# Minibinder design review: a Bacillota recombinase family protein

The target is a recombinase family protein from Bacillota.

Target sequence: MSKLSVKNEGRKVMIYGYARVSTKGQAKEGNGLESQKKEILKKYENAKIYEESYTGTKTDRPVFNKVLDQLQEGDTLVVAKLDRLARNTIEGIRIVEDLFAKGVAVHVLNVGLLENTTMGKFFLTTMLAVAEMERNTIIERTQAGKE

Starting minibinder, the first template: SLSRTKKVIIELAKAVGIDVKELFEEYEKELAVNIVGFTEDQIMPVAFGAKLNKKMKAASEKELKKFMSTFAKVLIKNGIKEEIIDKYLQ

Backbone model:
Amino acid sequence: MSKLSVKNEGRKVMIYGYARVSTKGQAKEGNGLESQKKEILKKYENAKIYEESYTGTKTDRPVFNKVLDQLQEGDTLVVAKLDRLARNTIEGIRIVEDLFAKGVAVHVLNVGLLENTTMGKFFLTTMLAVAEMERNTIIERTQAGKE
Amino acid sequence: SLSRTKKVIIELAKAVGIDVKELFEEYEKELAVNIVGFTEDQIMPVAFGAKLNKKMKAASEKELKKFMSTFAKVLIKNGIKEEIIDKYLQ
């Protein structure tokens, strides 16, 4: 009955914060890691915050992946803005849906708490609609780039 | 001159009573701080989401149901597949 001892020894529900900047963003106070951290801590004073700096080609997010691996049912992931979480709308939908499947809530501070709520439903539906419209835009850019 | 995405988001904003000037003010703020390289069309729904959140916090349950119905109608009118709408709004 190891689960009965969880009240004091087991895993506690966690609030994880994630902040990210580019090198250029680190030079601006409004977008810096400290500003994002302050916004997250104002809402969730006990959040465990992870920070990541974009330094170039942008294909890897090892800190973000570490956070994703630690998130469990009941946890919350907090980001100041959606573009800290995702590089585009398609990626954003996948991340949020994957976290919902794990029972993890996502709080995008300038949008709201994204879970099985009315606001979450509106936001995901809007993002899915944009992803469908973007499919045509991506095709047009690829063709224009080739010719 | 306005992309299909921006036109649809503007129509959604009007339908739920969001001031289009305020929507574009929020959009410009998000564009100015965009460090990840979101396109303009990817930033517009983020700005819309921020304004929608404020609108919904003040809304009654009856108003929220009207917003959901109106939202679905705008998306259908603009050719968005019904399965996308039904996934979360039904």
């Amino acid at each position: 009955m190891s689960k009965l001892s969880v009240k004091n020894e087991g895993r506690k529900v966690m609030i994880y914060g994630y902040a990210r900047v580019s090198t250029k963003g680190q030079a601006k106070e409004g977008n810096g890691l400290e500003s994002q951290k302050k916004e997250i801590l104002k809402k969730y004073e006990n959040a465990k915050i992870y920070e990541e700096s974009y330094t170039g080609t942008k294909t890897d997010r090892p800190v973000f992946n570490k956070v994703l691996d630690q998130l469990q049912e009941g946890d919350t992931l907090v980001v100041a803005k959606l573009d800290r979480l995702a590089r585009n709308t398609i990626e954003g939908i996948r991340i949020v849906e994957d976290l919902f499947a794990k029972g993890v809530a996502v709080h995008v501070l300038n949008v709201g708490l994204l879970e099985n709520t009315t606001m979450g439903k509106f936001f995901l539906t809007t993002m899915l609609a944009v992803a469908e419209m973007e499919r045509n835009t991506i095709i047009e850019r690829t063709q224009a780039g080739k010719e | 001159s306005l992309s299909r995405t921006k036109k649809v988001i503007i129509e959604l904003a009007k339908a739920v009573g969001i001031d289009v000037k305020e929507l574009f003010e929020e959009y410009e703020k998000e564009l100015a701080v965009n460090i990840v390289g979101f396109t303009e069309d990817q930033i517009m729904p983020v700005a819309f989401g921020a304004k929608l959140n404020k609108k919904m916090k003040a809304a009654s349950e009856k108003e929220l149901k009207k917003f959901m119905s109106t939202f679905a109608k705008v998306l259908i009118k603009n050719g968005i597949k019904e399965e996308i709408i039904d996934k979360y709004l039904q």

Every structure and binding outcome here comes from prediction, not measurement.

## 1. T39W

Predicted binding by the T39W variant falls far behind that of the template. The binder's loop residue T39 only grazes target E134, and with tryptophan there the complex cannot be modelled reliably. The indole ring may be too large for the space, though no dependable structure confirms this. The template keeps T39.

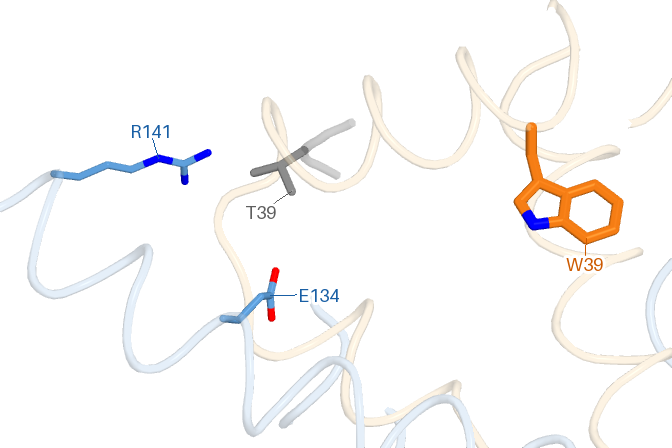
T39W laid onto the earlier design's pose, with the old side chain in gray, the new one in orange and target E134 and R141 in blue. Only one of the repeated predictions is pictured each time, with dashes for its possible hydrogen bonds; the text goes by what most predictions agree on, which may be fewer bonds.

## 2. I35D

After I35D, predicted affinity for the target improves. In the same binder loop, I35 rests against target R84. Aspartate turns that contact into a salt bridge, hydrogen-bonds to target N31 and lies against target K28. The backbones of binder V33 and N34 also gain hydrogen bonds to target N31 and K28, respectively.

These polar pairings apparently outweigh the like charge of nearby target D83 and some packing lost by binder T5, V36 and P45. I35D joins the template.

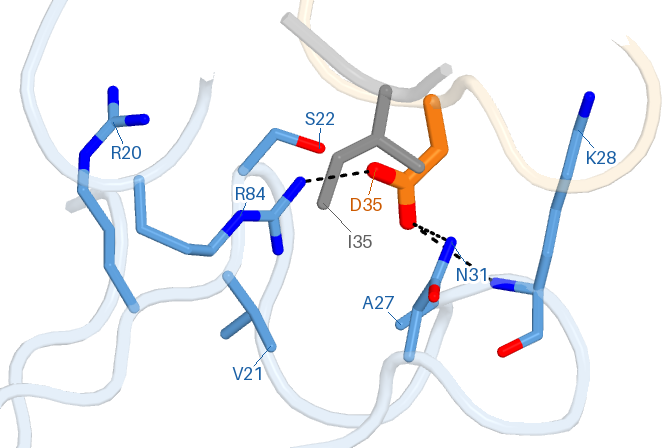
I35D with target residues including K28, N31 and R84.

## 3. N34S

The N34S substitution reduces predicted affinity. Binder N34 bonds to target K28 through its backbone, whereas serine loses that bond and only brushes target D83. Farther away, binder F71 leaves target T126, although a little packing is gained elsewhere. Because the lost bond belongs to the backbone, asparagine may help by shaping the loop. N34 stays.

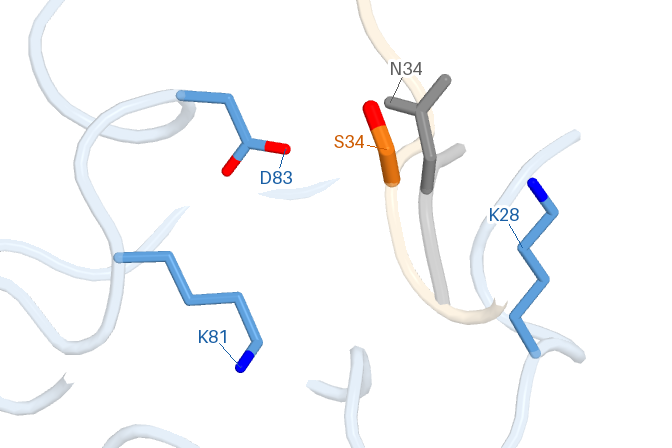
N34S with target K28, K81 and D83.

## 4. F38L

Modelled binding by the F38L variant trails that of the template by a wide margin. From the binder loop, F38 nestles among target L82, D83, R87, N88 and T89. Leucine yields no trustworthy bound arrangement, which suggests that a smaller hydrophobic group cannot replace the broad, flat ring. The edit is dropped.

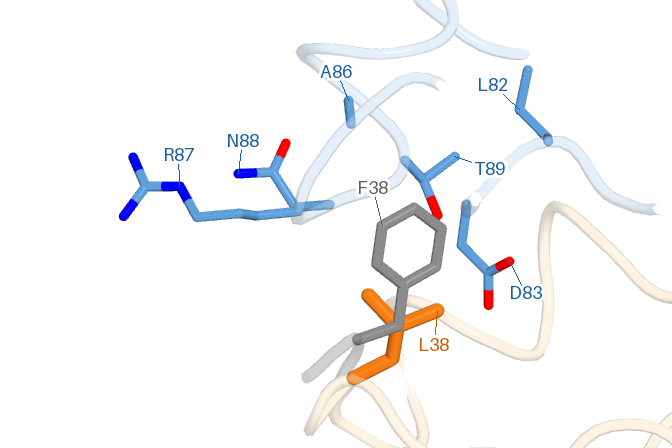
F38L with target L82, D83 and A86 through T89.

## 5. K57I

With K57I, computed affinity declines. K57, on binder helix 3, lies against target M119, which isoleucine scarcely reaches. Lysine's long hydrocarbon stem can act as a packing surface, and a shorter, β-branched side chain probably serves less well. A new contact between binder I84 and target E132 does not make up the difference, and K57 remains.

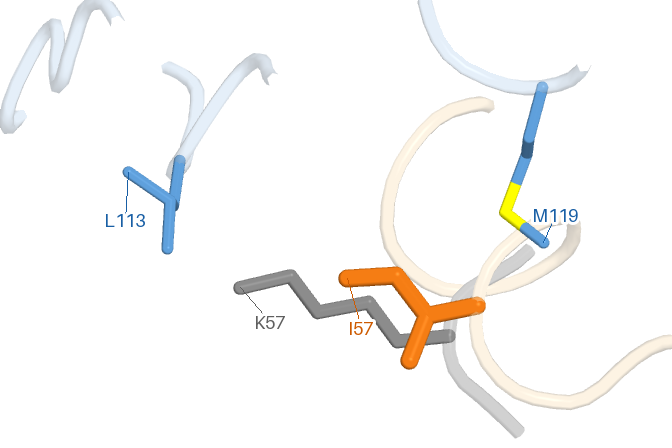
K57I beside target L113 and M119.

## 6. F71S

The F71S substitution is predicted to weaken binding. On binder helix 4, F71 touches target F122 and T126, but serine retains only F122. That target ring also loses binder F67 as a neighbour and gains binder L89. Serine may offer too little nonpolar surface to maintain the contact with target T126. The template is unchanged.

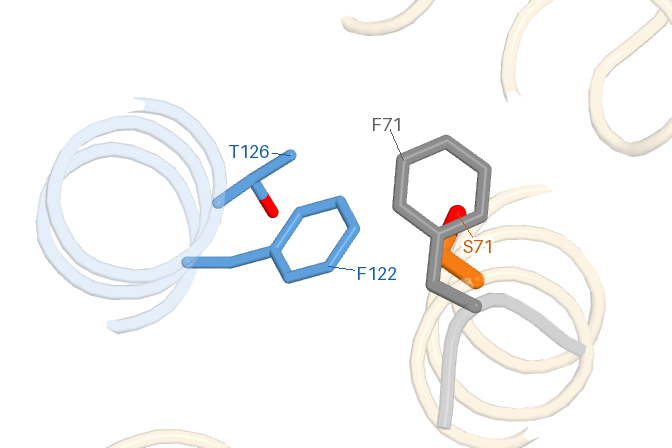
F71S with target F122 and T126.

## 7. K81I

Predicted binding by the K81I variant is far weaker than the template's. Binder K81, in the loop between helices 4 and 5, has no consistent target partner in this template, yet the isoleucine design cannot be placed on the target with confidence. The contacts do not explain the loss. The lysine is retained.

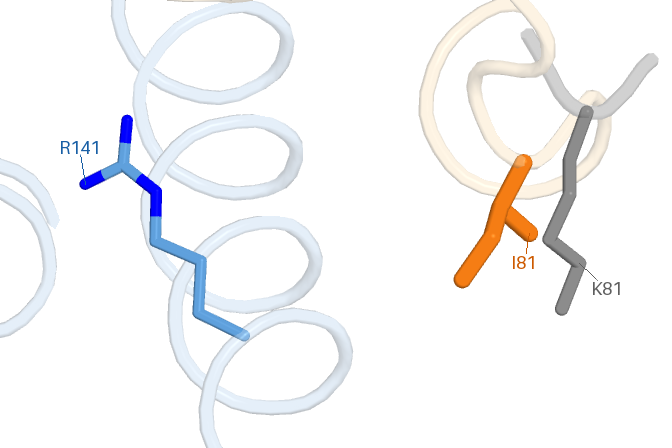
The binder edit K81I with target R141.

## 8. F38I

After F38I, expected affinity drops sharply. The binder's F38 ring contacts target L82, D83 and R87 through T89, while isoleucine leaves the binding geometry uncertain. Its failure echoes that of leucine and supports the inference that this site depends on the size or shape of the ring. F38 stays.

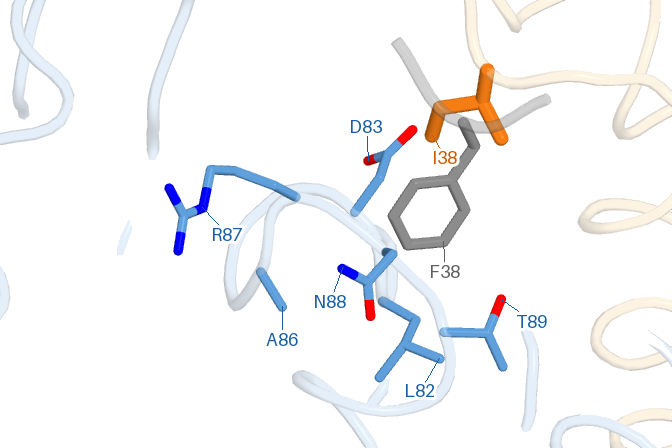
F38I laid onto the earlier design's pose, with target L82, D83 and A86 through T89.

## 9. V46A

The V46A substitution greatly reduces predicted affinity. V46, on binder helix 3, makes only glancing contact with target L82, N110, V111 and M127, but alanine gives no reliable model of the complex. Valine may fill space among these mostly nonpolar residues or support the binder's own fold. The light contacts alone do not account for so large an effect, and V46 is kept.

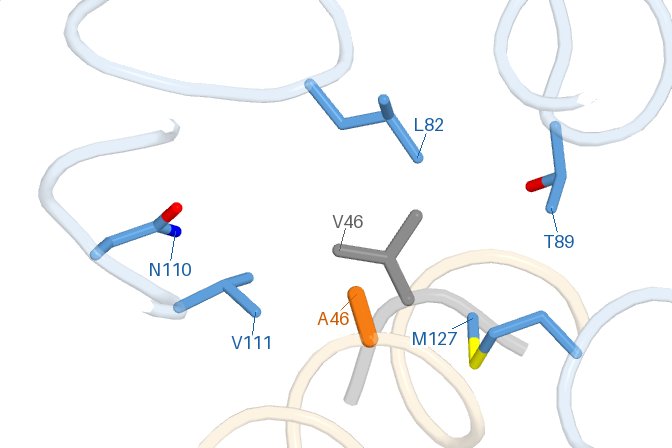
V46A among target L82, T89, N110, V111 and M127.

## 10. P45L

Computed binding by the P45L variant surpasses that of the template. Proline at this position on binder helix 3 meets only target V130. Leucine keeps that contact and extends to target T89, M127 and A131, while binder T5 settles against target M133 and E134.

Leucine plausibly fills a largely hydrophobic hollow that proline leaves partly empty, and removing proline may also steady the helix. The template now carries I35D/P45L.

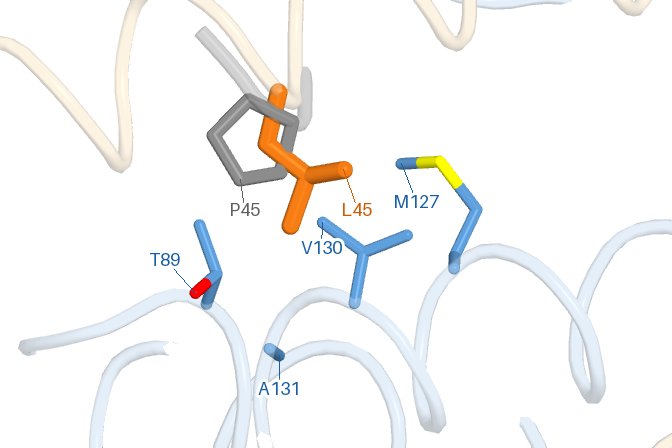
P45L with target T89, M127, V130 and A131.

## 11. V36S

Following V36S, predicted affinity rises. Binder loop residue V36 leans on target D83, and serine preserves the contact while adding a hydrogen bond. A hydroxyl is a natural partner for a carboxylate, which likely explains the gain despite the loss of a backbone hydrogen bond from binder V33 to target K81. The template becomes I35D/V36S/P45L.

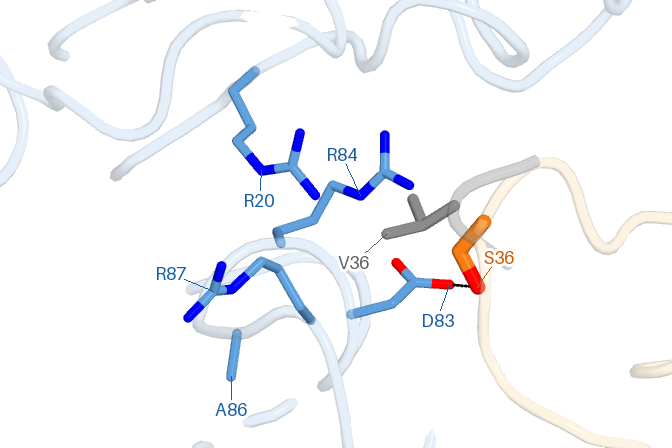
V36S with target R20, D83, R84, A86 and R87.

## 12. V33Q

The V33Q substitution is roughly neutral for predicted affinity. At the end of binder helix 2, both residues make the same backbone hydrogen bond to target N31, and packing elsewhere shows a mix of gains and losses. An interaction made through the main chain may explain why the side chain matters little. V33 stays in the template.

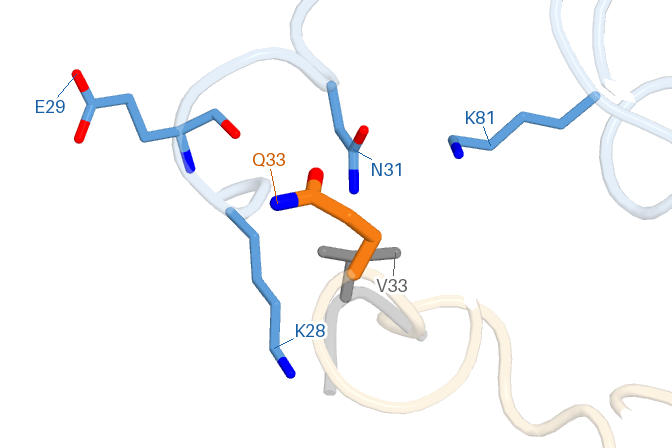
V33Q near target K28, E29, N31 and K81.

## 13. F38E

Modelled binding by the F38E variant lags far behind that of the template. Glutamate hydrogen-bonds to target T89, including its backbone, but gives up the ring's packing and brings a negative charge close to target D83. Binder Q42 and L45 also lose contact with target N88 and T89, respectively. The new bonds seem a poor exchange for the ring, and the edit is set aside.

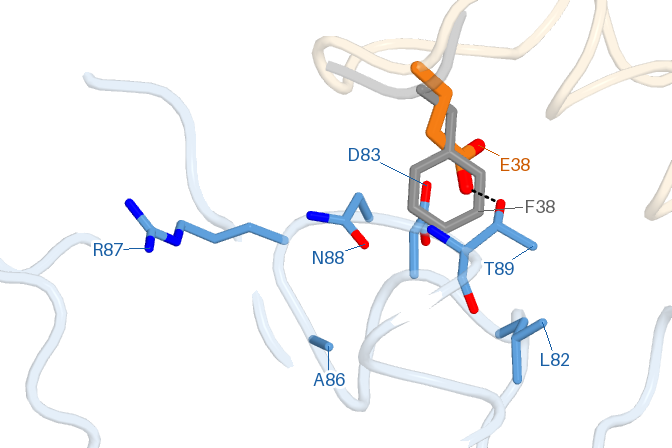
F38E with target L82, D83 and A86 through T89.

## 14. M56R

With M56R, computed affinity falls steeply. M56, on binder helix 3, fits against the hydrophobic cluster of target M119, F122 and F123. Arginine keeps only M119, probably because its charged tip is poorly suited to burial there. Binder E30 gains a salt bridge to target K81 without rescuing the design. M56 is retained.

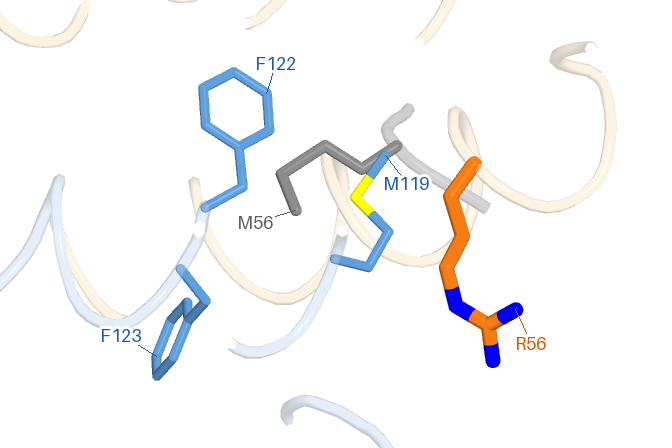
M56R with target M119, F122 and F123.

## 15. L45Y

The L45Y substitution is predicted to reduce affinity severely. On binder helix 3, tyrosine keeps leucine's contacts with target M127 and V130 but trades target T89 and A131 for F123 and T126. It also hydrogen-bonds to target T126 and the backbones of F123 and M127.

Distant contacts shift too, with binder D35 leaving target K28 and binder E30 losing its packing against target N110. The larger ring may fit the hollow poorly and displace the binder. The template keeps L45.

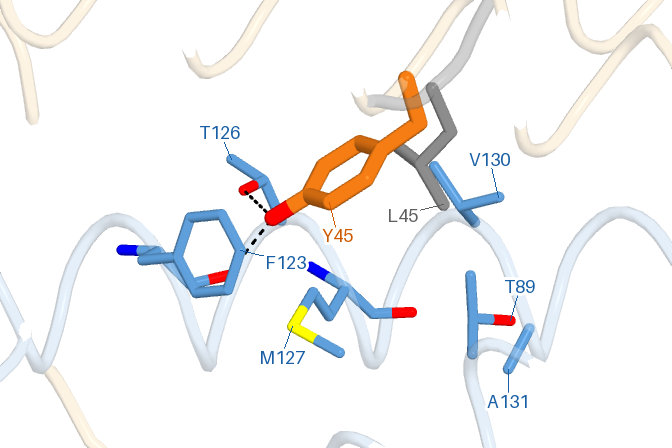
L45Y among target T89, F123, T126, M127, V130 and A131.

## 16. K57M

Predicted binding by the K57M variant resembles that of the template. Methionine reaches from binder helix 3 to target M119 just as lysine does. Taken with K57I, this suggests that a long, unbranched side chain matters more here than a positive charge. The edit is not carried forward.

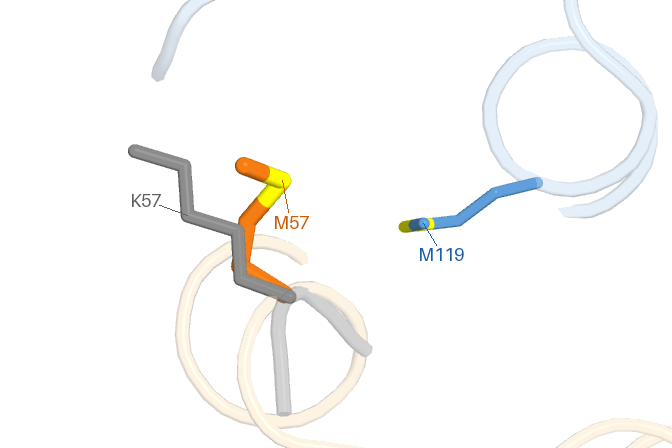
K57M beside target M119.

## 17. F71T

After F71T, predicted affinity improves. Threonine on binder helix 4 holds the same partners as phenylalanine, target F122 and T126. Elsewhere, binder E30 forms a salt bridge with target K81, and binder N53 and I80 meet target G112 and A129, respectively. Binder L52, N53 and F67 give up some packing.

Threonine's methyl group may preserve the contact that serine loses, while its modest size lets the helices settle differently. The comparison is imperfect, since F71S is made on an earlier template. F71T is kept.

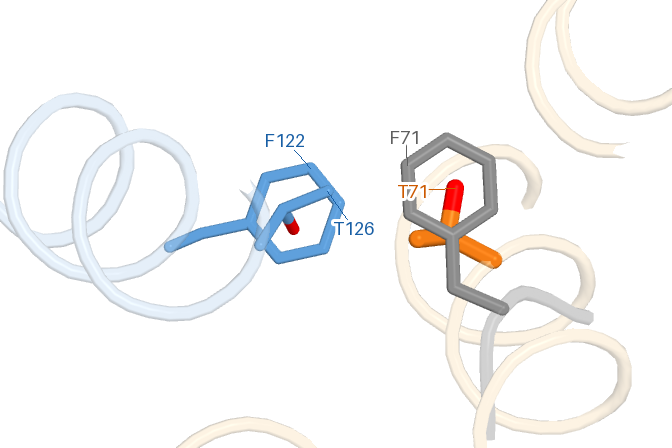
F71T with target F122 and T126.

## The final design

The best design is I35D/V36S/P45L/F71T. Its predicted binding is far better than that of the starting design, and its interface is modelled with confidence.

Final sequence: SLSRTKKVIIELAKAVGIDVKELFEEYEKELAVNDSGFTEDQIMLVAFGAKLNKKMKAASEKELKKFMSTTAKVLIKNGIKEEIIDKYLQ

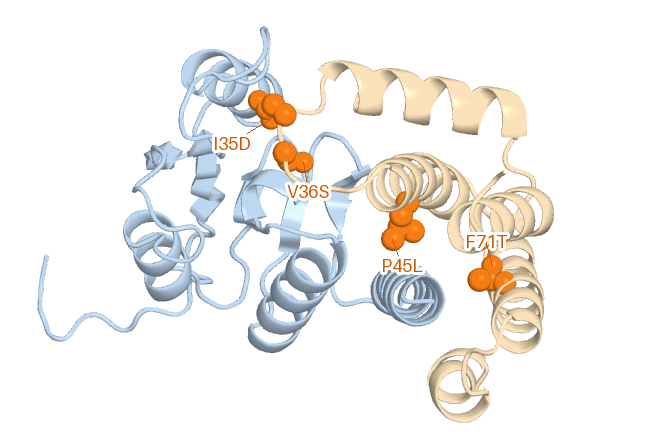
The whole final complex, with the target in pale blue, the binder in pale orange and the I35D/V36S/P45L/F71T side chains as orange spheres.

## What this target wants from a binder

The predictions favor a binder loop that combines small polar residues with an aromatic anchor. Aspartate at 35 pairs with target R84 and N31, and serine at 36 bonds to target D83. Asparagine is preferred to serine at 34, where the backbone meets target K28. Phenylalanine at 38 covers target L82, D83 and R87 through T89, and leucine, isoleucine and glutamate all fare far worse there.

Along the target helix from T118 to E134, the predictions favor nonpolar packing of the right size. Binder position 45 prefers leucine to proline or tyrosine, and 56 prefers methionine to charged arginine. Threonine is the best residue tried at 71, where serine appears too small. Position 57 accepts the long chain of lysine or methionine more readily than isoleucine, and 33 tolerates valine or glutamine.

The predictions also favor keeping binder T39, V46 and K81. Each has little or no target contact when edited, yet T39W, V46A and K81I all bring large computed losses, so sparse contact alone is no reason to treat a position as free to change.